The target is a beta/gamma crystallin-related protein from Prosthecobacter sp., possibly a single domain of it: MKLHHTLLLTLFGLLTLASCSGHLPNTSPAYYNPNCYANIYEDSDLHGEVVQIQGPASFSSLKHLKGRDWDSMISSIQTGPGCWLVLYKDKDFKDTSMVIGPNTTTAKLGEMDDEVESIKVFDRLP

The starting binder is a nanobody: QVQLQESGGGLVQPGGSLRLSCAASGTTFSLNAMGWYRQAPGKERELVASINSDGSTNYAESVEGRFTISRDNVKNTLYLQMNSLKPEDTAMYYCRDLNGMSWGQGTQVTVSS

Computed backbone of the complex, before any changes:
């Protein structure tokens, strides 16, 4: 079953890569909450390339996220236990929005699939 | 300019029900995620429920099963149906537009024991 790779990637990414990457949110002060994370996936059903983002943070553009252009590429998401996301179709938190709560696997983004251009990440209710 | 106007608050006995409304203007209501928040005296404002443009919802654990958020995209109105009310639900209730992060003025809900 390929689903067990997701657990290993989550643990490895959280403990090792998130601390060392040095990537900071565009508009929020640097601050670490180990429960406020989300895994974003290139393909639906938690497939394809994955990166982990941390909150609290605001990403007014996804053009430069973890060394790659993630603009309009996200198709599935997993949220950690202390993480809320608001996804937006346009940069700068504009157009259609969608809230995803903690401990949620969103295997298909529906109308937001390949449309997300900005994200707000909250470690408490938005 | 976004304007949010809450109504429907009032005094109710424990076990009772209220329906809150939030009329929205100056925004693209049908595109936006919307939320209801509440603030009890001496406490921080907390999210009660949210609803996405596609109708999917999120609830705070404390209200799940008792409260129902809904939206009417023709009338640009957000609703909160509150059933089985408890004294702990006493708070000022606020509507919020999650795109612009705008707040309404609030409507008071008081559940007297």
């Amino acid at each position: 079953m390929k689903l067990h790779h997701t657990l290993l990637l989550t643990l490895f990414g959280l403990l090792t890569l998130a601390s060392c990457s040095g990537h900071l949110p565009n508009t929020s002060p640097a601050y670490y909450n180990p429960n406020c994370y989300a895994n974003i996936y290139e393909d639906s059903d938690l497939h394809g390339e994955v990166v982990q983002i941390q909150g609290p943070a605001s990403f007014s553009s996804l053009k430069h996220l973890k060394g790659r252009d993630w603009d309009s590429m996200i198709s599935s998401i997993q949220t950690g236990p202390g993480c809320w996301l608001v996804l937006y179709k346009d940069k700068d938190f504009k157009d259609t929005s969608m809230v995803i709560g903690p401990n949620t696997t969103t295997a298909k983004l529906g109308e937001m699939d390949d449309e997300v251009e900005s994200i707000k990440v909250f470690d408490r209710l938005p | 300019q976004v304007q949010l106007q809450e109504s429907g608050g009032g005094l109710v006995q424990p076990g009772g029900s209220l329906r809150l409304s939030c009329a929205a203007s100056g925004t693209t209501f049908s595109l936006n995620a919307m939320g209801w928040y509440r603030q009890a005296p001496g406490k921080e404002r907390e999210l009660v429920a949210s609803i996405n443009s596609d109708g999917s919802t999120n609830y705070a654990e404390s209200v799940e099963g008792r409260f129902t958020i809904s939206r009417d995209n023709v009338k640009n109105t957000l609703y909160l149906q509150m059933n089985s009310l408890k004294p702990e639900d006493t708070a000022m209730y606020y509507c919020r537009d999650l795109n612009g992060m705008s707040w309404g003025q609030g409507t008071q809900v008081t559940v007297s024991s």

The site on the target comprises strand residues Trp84, Val86, Tyr88, Ser97, Met98, Val99, Lys120 and Phe122, and loop residues Phe93 to Thr96, Gly101 and Arg124 to Pro126. Numbering runs sequentially along each chain, without an antibody scheme. All structures and binding effects here are model predictions, not experimental findings.

Each variant is compared with the parent sequence, the best design so far. Swaps are always in the binder, and the residues they touch are the target's.

The first variant combines S53A and D54G in CDR2 with L98V in CDR3. The starting binder has no reliable pose, so its contacts are unknown. Is the variant a weaker or stronger partner?

Result: Weaker, the model predicts. It also lacks a reliable pose, so contacts cannot explain the decline.

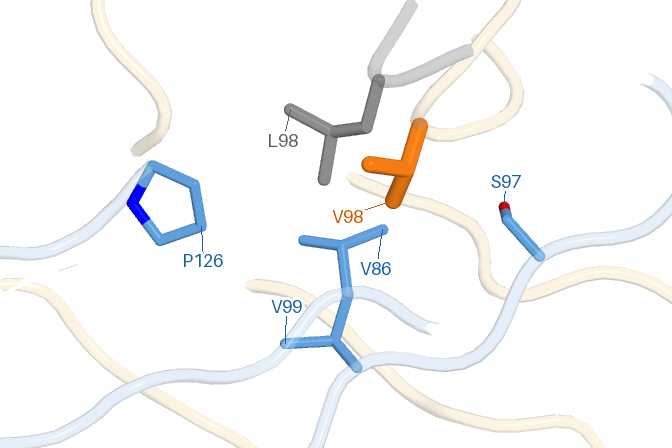
L98V near the target's Val86, Ser97, Val99 and Pro126, with the old side chain gray, the new one orange and target residues blue. In every panel, a dashed line is a polar contact in that particular model; the discussion ignores those that don't recur across predictions.

S50L and S53P replace CDR2 serines of the same unplaced binder. How should this variant rank against the parent sequence?

Result: Far above it in predicted binding, and both swaps are kept. A defined pose appears, with Leu50 against the target's Trp84 and Val99, and Pro53 against Ser97. Leucine plausibly covers a hydrophobic patch while proline stiffens the loop, though their contributions cannot be separated.

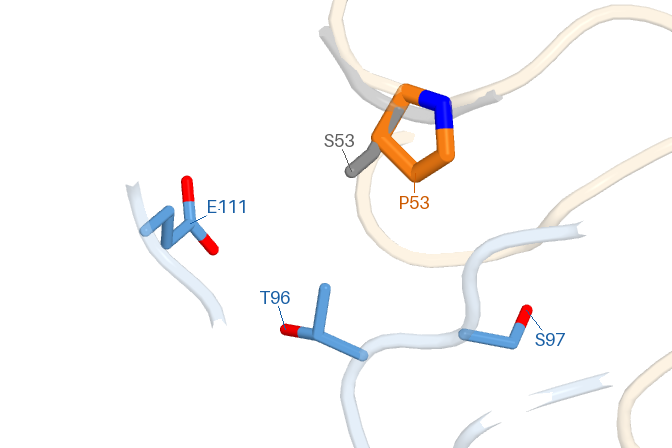
S53P beside the target's Thr96, Ser97 and Glu111.

The binder's Leu98 rests on the target's Val86 and Pro126, and its backbone hydrogen-bonds to Tyr88. True or false: L98S leaves binding about the same?

Result: False; predicted binding is far worse, and the pose becomes uncertain. Serine is probably too small and polar for these nonpolar neighbours.

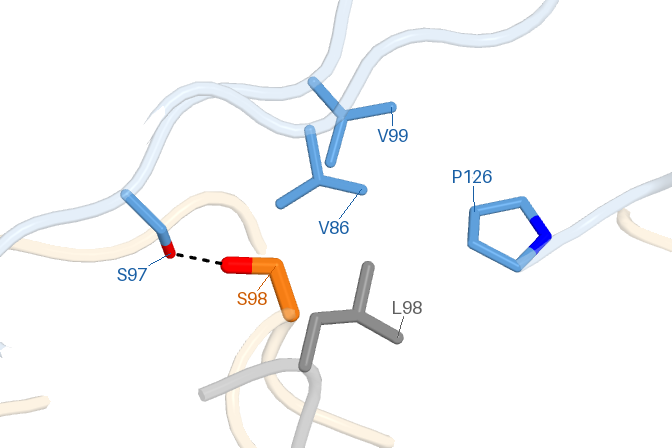
L98S among the target's Val86, Ser97, Val99 and Pro126.

L98G removes that same side chain, while N58F replaces a CDR2 asparagine lying against the target's Trp84. Do they make a weaker or stronger partner?

Result: Much weaker, by prediction, with no dependable pose. Losing the leucine's packing could be enough, but Phe58 may contribute.

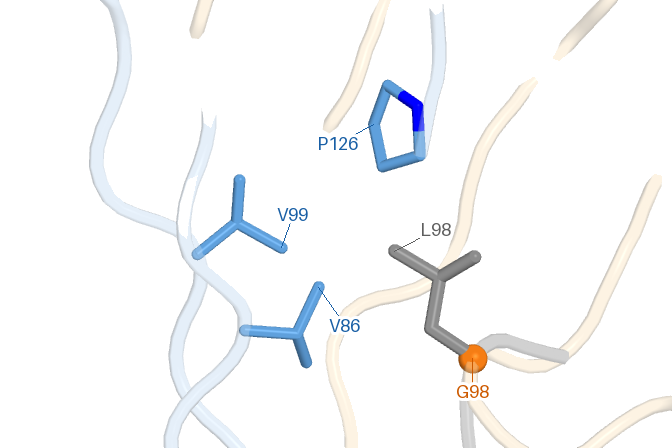
L98G overlaid on the parent's pose, near the target's Val86, Val99 and Pro126.

L98I keeps a hydrophobic side chain of equal size at the contact with Val86 and Pro126. Where should it rank?

Result: Far below the parent in predicted binding, without a settled pose. Shape evidently matters: isoleucine branches next to the backbone, which may disturb the packing or the bond to Tyr88.

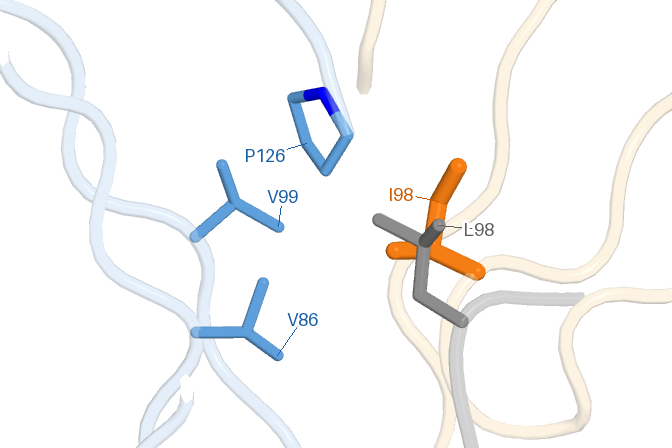
L98I with the target's Val86, Val99 and Pro126.

N58L alters the contact with the target's Trp84, and R96L removes a CDR3 arginine that hydrogen-bonds to the Pro126 backbone. True or false: this variant and its parent bind about equally?

Result: True, as modelled, and the parent stays. Leu58 only brushes Trp84, Val99 and Gly101, and Leu96 has no lasting contact. The binder's Leu98 gains packing on Val99, while its Tyr37 loses a hydrogen bond to Pro126 and its Asn99 stops packing on Tyr88. Neither replaced side chain seems essential.

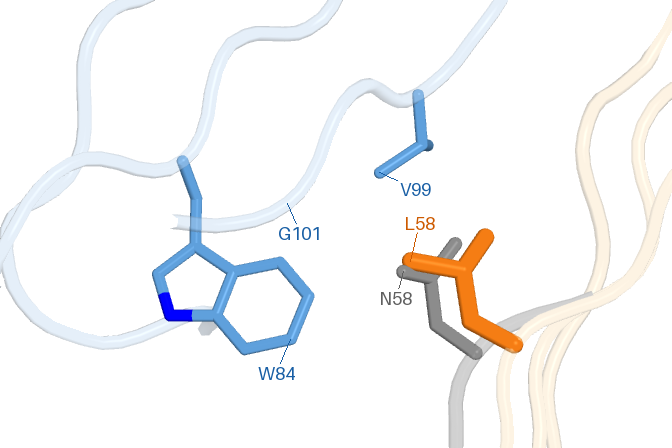
N58L near the target's Trp84, Val99 and Gly101.

In CDR3, Met101 packs against the target's Lys120 and Phe122. Does M101E make a weaker or stronger partner?

Result: A much weaker one is predicted, and the pose is no longer reliable. Glutamate might pair with lysine, but the contact probably depends on nonpolar packing against the phenyl ring and the lysine's carbon chain.

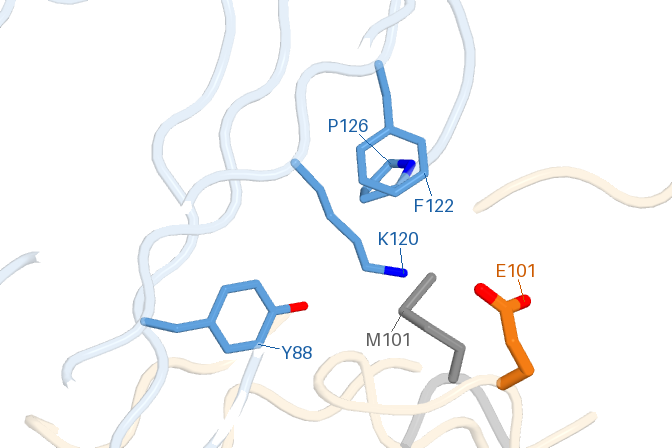
M101E overlaid on the parent's pose, by the target's Tyr88, Lys120, Phe122 and Pro126.

L50F enlarges the residue on the target's Trp84 and Val99. N99A trims a CDR3 asparagine that packs on Tyr88 and hydrogen-bonds to Ser97 and the Asp95 backbone. How should the pair rank?

Result: Far below the parent in modelled binding, with no trustworthy pose. Alanine cannot make side-chain hydrogen bonds and phenylalanine may crowd its patch; either could be responsible.

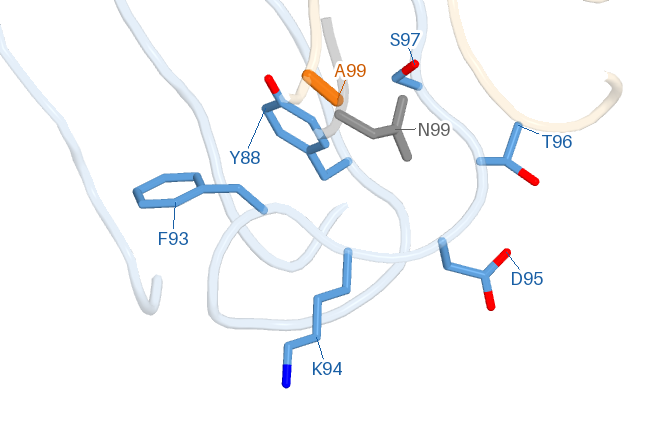
N99A overlaid on the parent's pose, near the target's Tyr88, Asp95 and Ser97.

P53Q replaces the proline on the target's Ser97, and N99F puts a ring where asparagine bonds to Asp95 and Ser97. True or false: binding stays about equal?

Result: False; it is predicted to be far worse, and no firm pose emerges. A looser CDR2, lost hydrogen bonds or both may account for it.

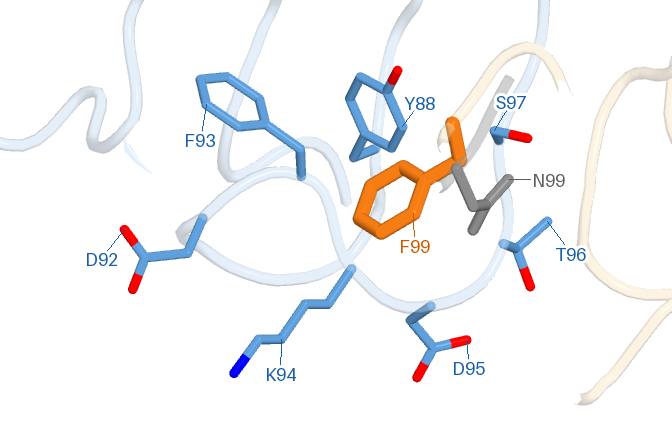
N99F overlaid on the parent's pose, by the target's Tyr88, Phe93, Asp95 and Ser97.

A33V enlarges a CDR1 alanine that packs on the target's Ser97 and bonds to it through the backbone. L98F changes the contact with Val86 and Pro126, and M101G strips the side chain from Lys120 and Phe122. Is this partner weaker or stronger?

Result: Much weaker in the model, which cannot place it confidently. Lost methionine packing or crowding at Ser97 are plausible causes, but no swap can be singled out.

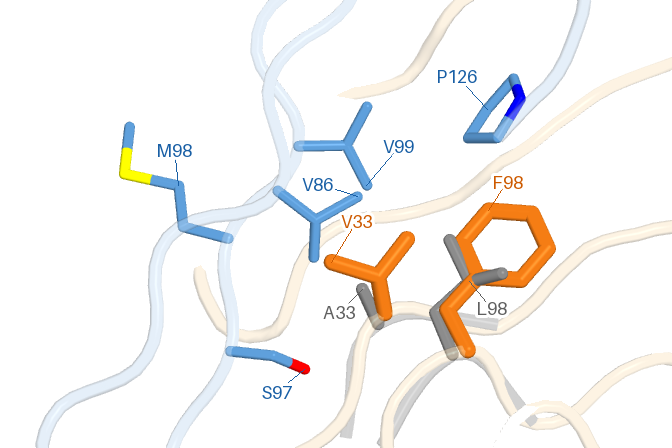
L98F and A33V overlaid on the parent's pose, near the target's Val86, Ser97, Val99 and Pro126.

In CDR1, Leu31 makes a backbone-to-backbone hydrogen bond with the target's Ser97. How should L31T rank?

Result: Above the parent in predicted binding, so it is carried forward. Thr31 keeps the bond and adds packing on the target's Thr96. Threonine favors an extended backbone, which may suit pairing with a strand.

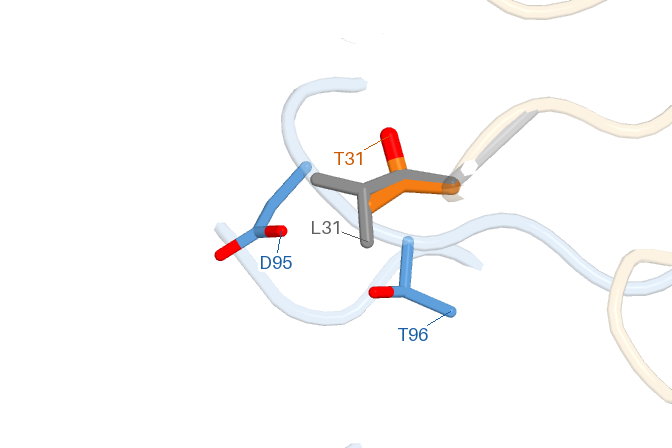
L31T beside the target's Asp95 and Thr96.

N32Y changes a CDR1 residue that grazes the target's Ser97. N52K replaces a CDR2 asparagine that packs on Met98 and Val99 and hydrogen-bonds to the Val99 backbone. True or false: binding is about unchanged?

Result: False; computed binding is far worse, with the pose in doubt. Lysine probably cannot reproduce the short amide's bond, although the bulky tyrosine may also interfere.

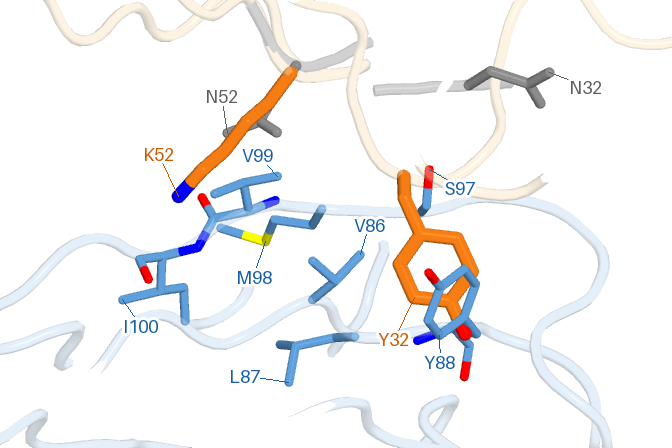
N52K and N32Y overlaid on the parent's pose, along the target's Ser97, Met98 and Val99.

In the current parent, Leu98 packs on the target's Pro126 and keeps its backbone bond to Tyr88. Does L98F alone make a weaker or stronger partner?

Result: Apparently neither, by prediction, so the parent stays. Phe98 retains the bond and packs on Val99 and Leu125. The binder's Tyr37, Met101 and Trp103 gain packing on Pro126, while its Asn99 loses packing on Tyr88. The ring fits, suggesting that the earlier triple variant suffered from A33V or M101G.

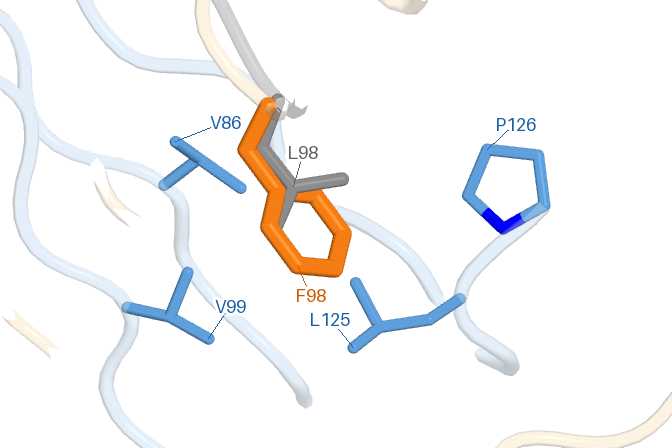
L98F among the target's Val86, Val99, Leu125 and Pro126.

Now L98F, at that same contact, joins R96M, which removes the arginine bonded to the target's Pro126 backbone, and Y59W, at a CDR2 position with no steady contact. Where should this variant rank?

Result: Above the parent in predicted binding, and all three swaps are kept. Phe98 packs on Val86, Val99 and Leu125 and still bonds to Tyr88. Met96 grazes Pro126, and Trp59 makes no lasting contact. The binder's Trp103 gains Pro126, while Leu50 loses Trp84 and Asn99 loses Tyr88. Since L98F alone was neutral, the gain seems to need one or both companions, though their contacts do not show why.

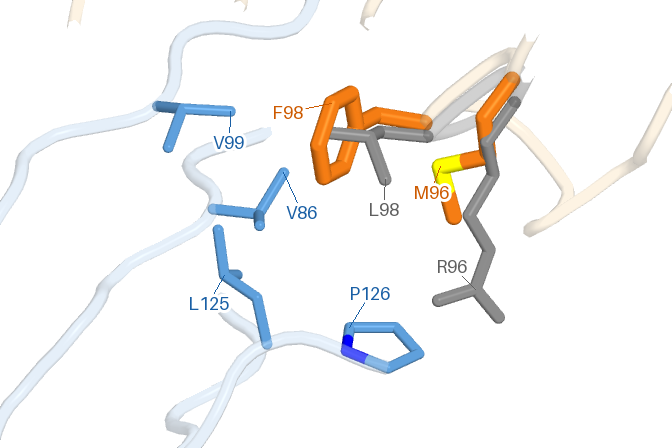
L98F and R96M near the target's Val86, Val99, Leu125 and Pro126.

D54L changes a CDR2 aspartate that skims the target's Met98, and F98I replaces the ring on Val86, Val99 and Leu125. True or false: the variant binds about as well as its parent?

Result: False; it is predicted to bind far worse. Ile98 holds Val86 and Val99 but loses Leu125 and the Tyr88 bond. Leu54 lies against Glu111, the binder's Leu50 regains Trp84, and its Ala33 stops packing on Ser97. The earlier L98I result makes isoleucine the likelier cause.

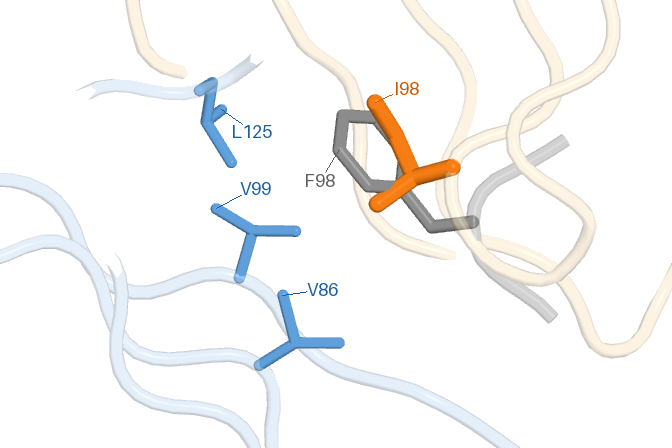
F98I with the target's Val86, Val99 and Leu125.

T31R and L50R put arginines where the parent packs on the target's Thr96 and Val99, respectively. Is this partner weaker or stronger?

Result: Weaker, the model indicates. Arg31 keeps Thr96 and the Ser97 backbone bond and adds a salt bridge to Asp95, while Arg50 still touches Val99. The binder's Pro53 gains Thr96, and its Asn58 loses Trp84. Placing a charge on the hydrophobic patch may cost more than the salt bridge returns.

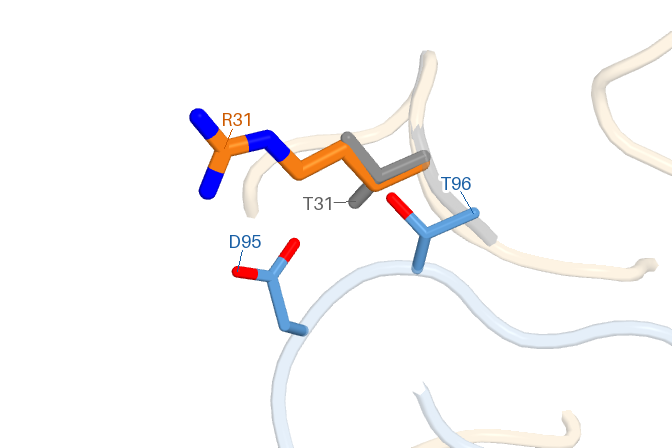
T31R by the target's Asp95 and Thr96, with the parent overlaid on the variant's pose.

P53S restores serine at the contact with the target's Ser97, and F98K puts lysine against Val86, Val99 and Leu125. How should the variant rank?

Result: Far below the parent in predicted binding, with no secure pose. Burying a charge among those residues is probably costly, and losing proline may add to it.

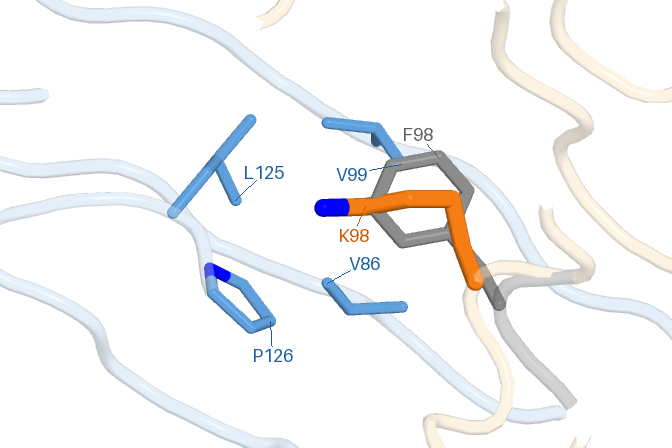
F98K overlaid on the parent's pose, among the target's Val86, Val99, Leu125 and Pro126.

N58L again changes the contact with the target's Trp84, now with N99S at the asparagine bonded to Asp95 and Ser97. True or false: binding is about equal?

Result: False; modelled binding is worse. Ser99 preserves those hydrogen bonds, while Leu58 makes only glancing contact with Trp84, Val99 and Gly101. N58L was tolerated in an earlier pair, so serine may be the poorer fit, but neither swap is isolated.

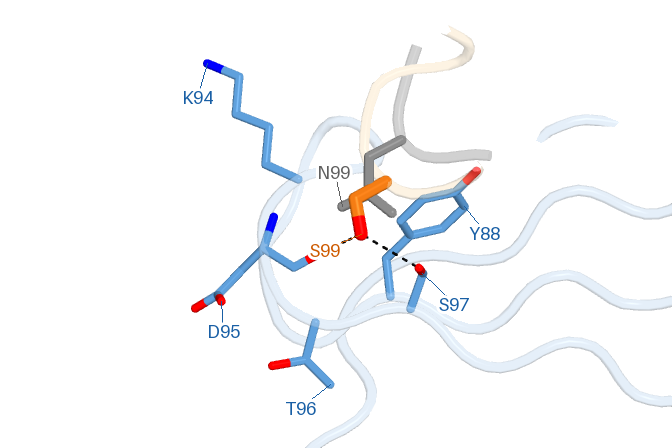
N99S near the target's Tyr88, Asp95 and Ser97.

P53R replaces the proline on the target's Ser97, and N99K lengthens the residue bonded to Asp95 and Ser97. Do they make a weaker or stronger partner?

Result: Much weaker, as predicted by the model. Arg53 forms a salt bridge with Glu111, but Lys99 loses the hydrogen bonds and only brushes Tyr88, Phe93, Asp95 and Ser97. The binder's Ala33 also loses its packing on Ser97. The new charge pair seems a poor exchange for a close fit along the strand.

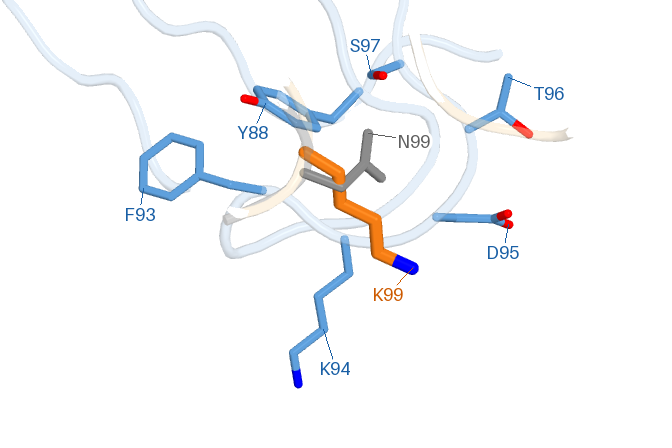
N99K near the target's Tyr88, Phe93, Asp95 and Ser97.

The best design carries L31T, S50L, S53P, Y59W, R96M and L98F. It has a confidently modelled interface and far better predicted binding than the start: QVQLQESGGGLVQPGGSLRLSCAASGTTFSTNAMGWYRQAPGKERELVALINPDGSTNWAESVEGRFTISRDNVKNTLYLQMNSLKPEDTAMYYCMDFNGMSWGQGTQVTVSS

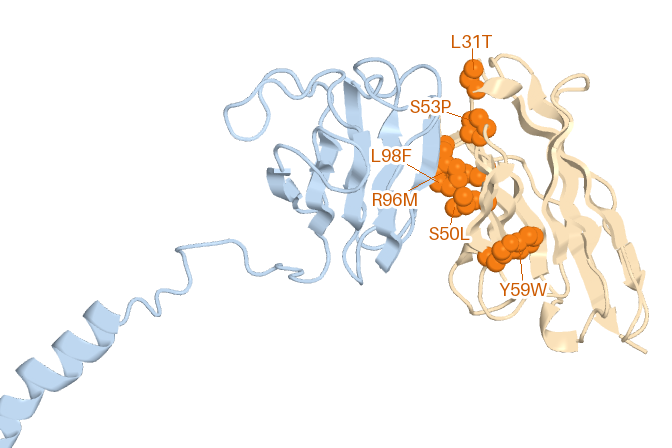
The final complex, with the target pale blue, the binder pale orange and side chains changed from the start as orange spheres.

The predictions favor a binder that fits closely along the target's Asp95 to Val99. Thr31 and Ala33 offer backbone hydrogen bonds to Ser97, Pro53 packs against it, and the short polar side chains of Asn52 and Asn99 bond to the strand and its adjoining loop.

They also favor nonpolar cover for the neighbouring surface: phenylalanine or leucine at binder position 98, by the target's Val86, Val99 and Leu125, with the backbone bonded to Tyr88; leucine at 50 on Val99; and methionine at 101 on Phe122. The binder's Asn58 rests on Trp84. Its framework adds Tyr37 and Trp103 on Pro126 and a salt bridge from Glu44 to Arg124, although these framework positions were never varied.

The clearest things to avoid, on these predictions, are serine or isoleucine at 98 and glutamate at 101. Variants that replace Asn52, Pro53 or Asn99, or put a charge at 50 or 98, also fare worse, though always with other swaps present. New salt bridges to the target's Asp95 or Glu111 do not make up for the accompanying losses.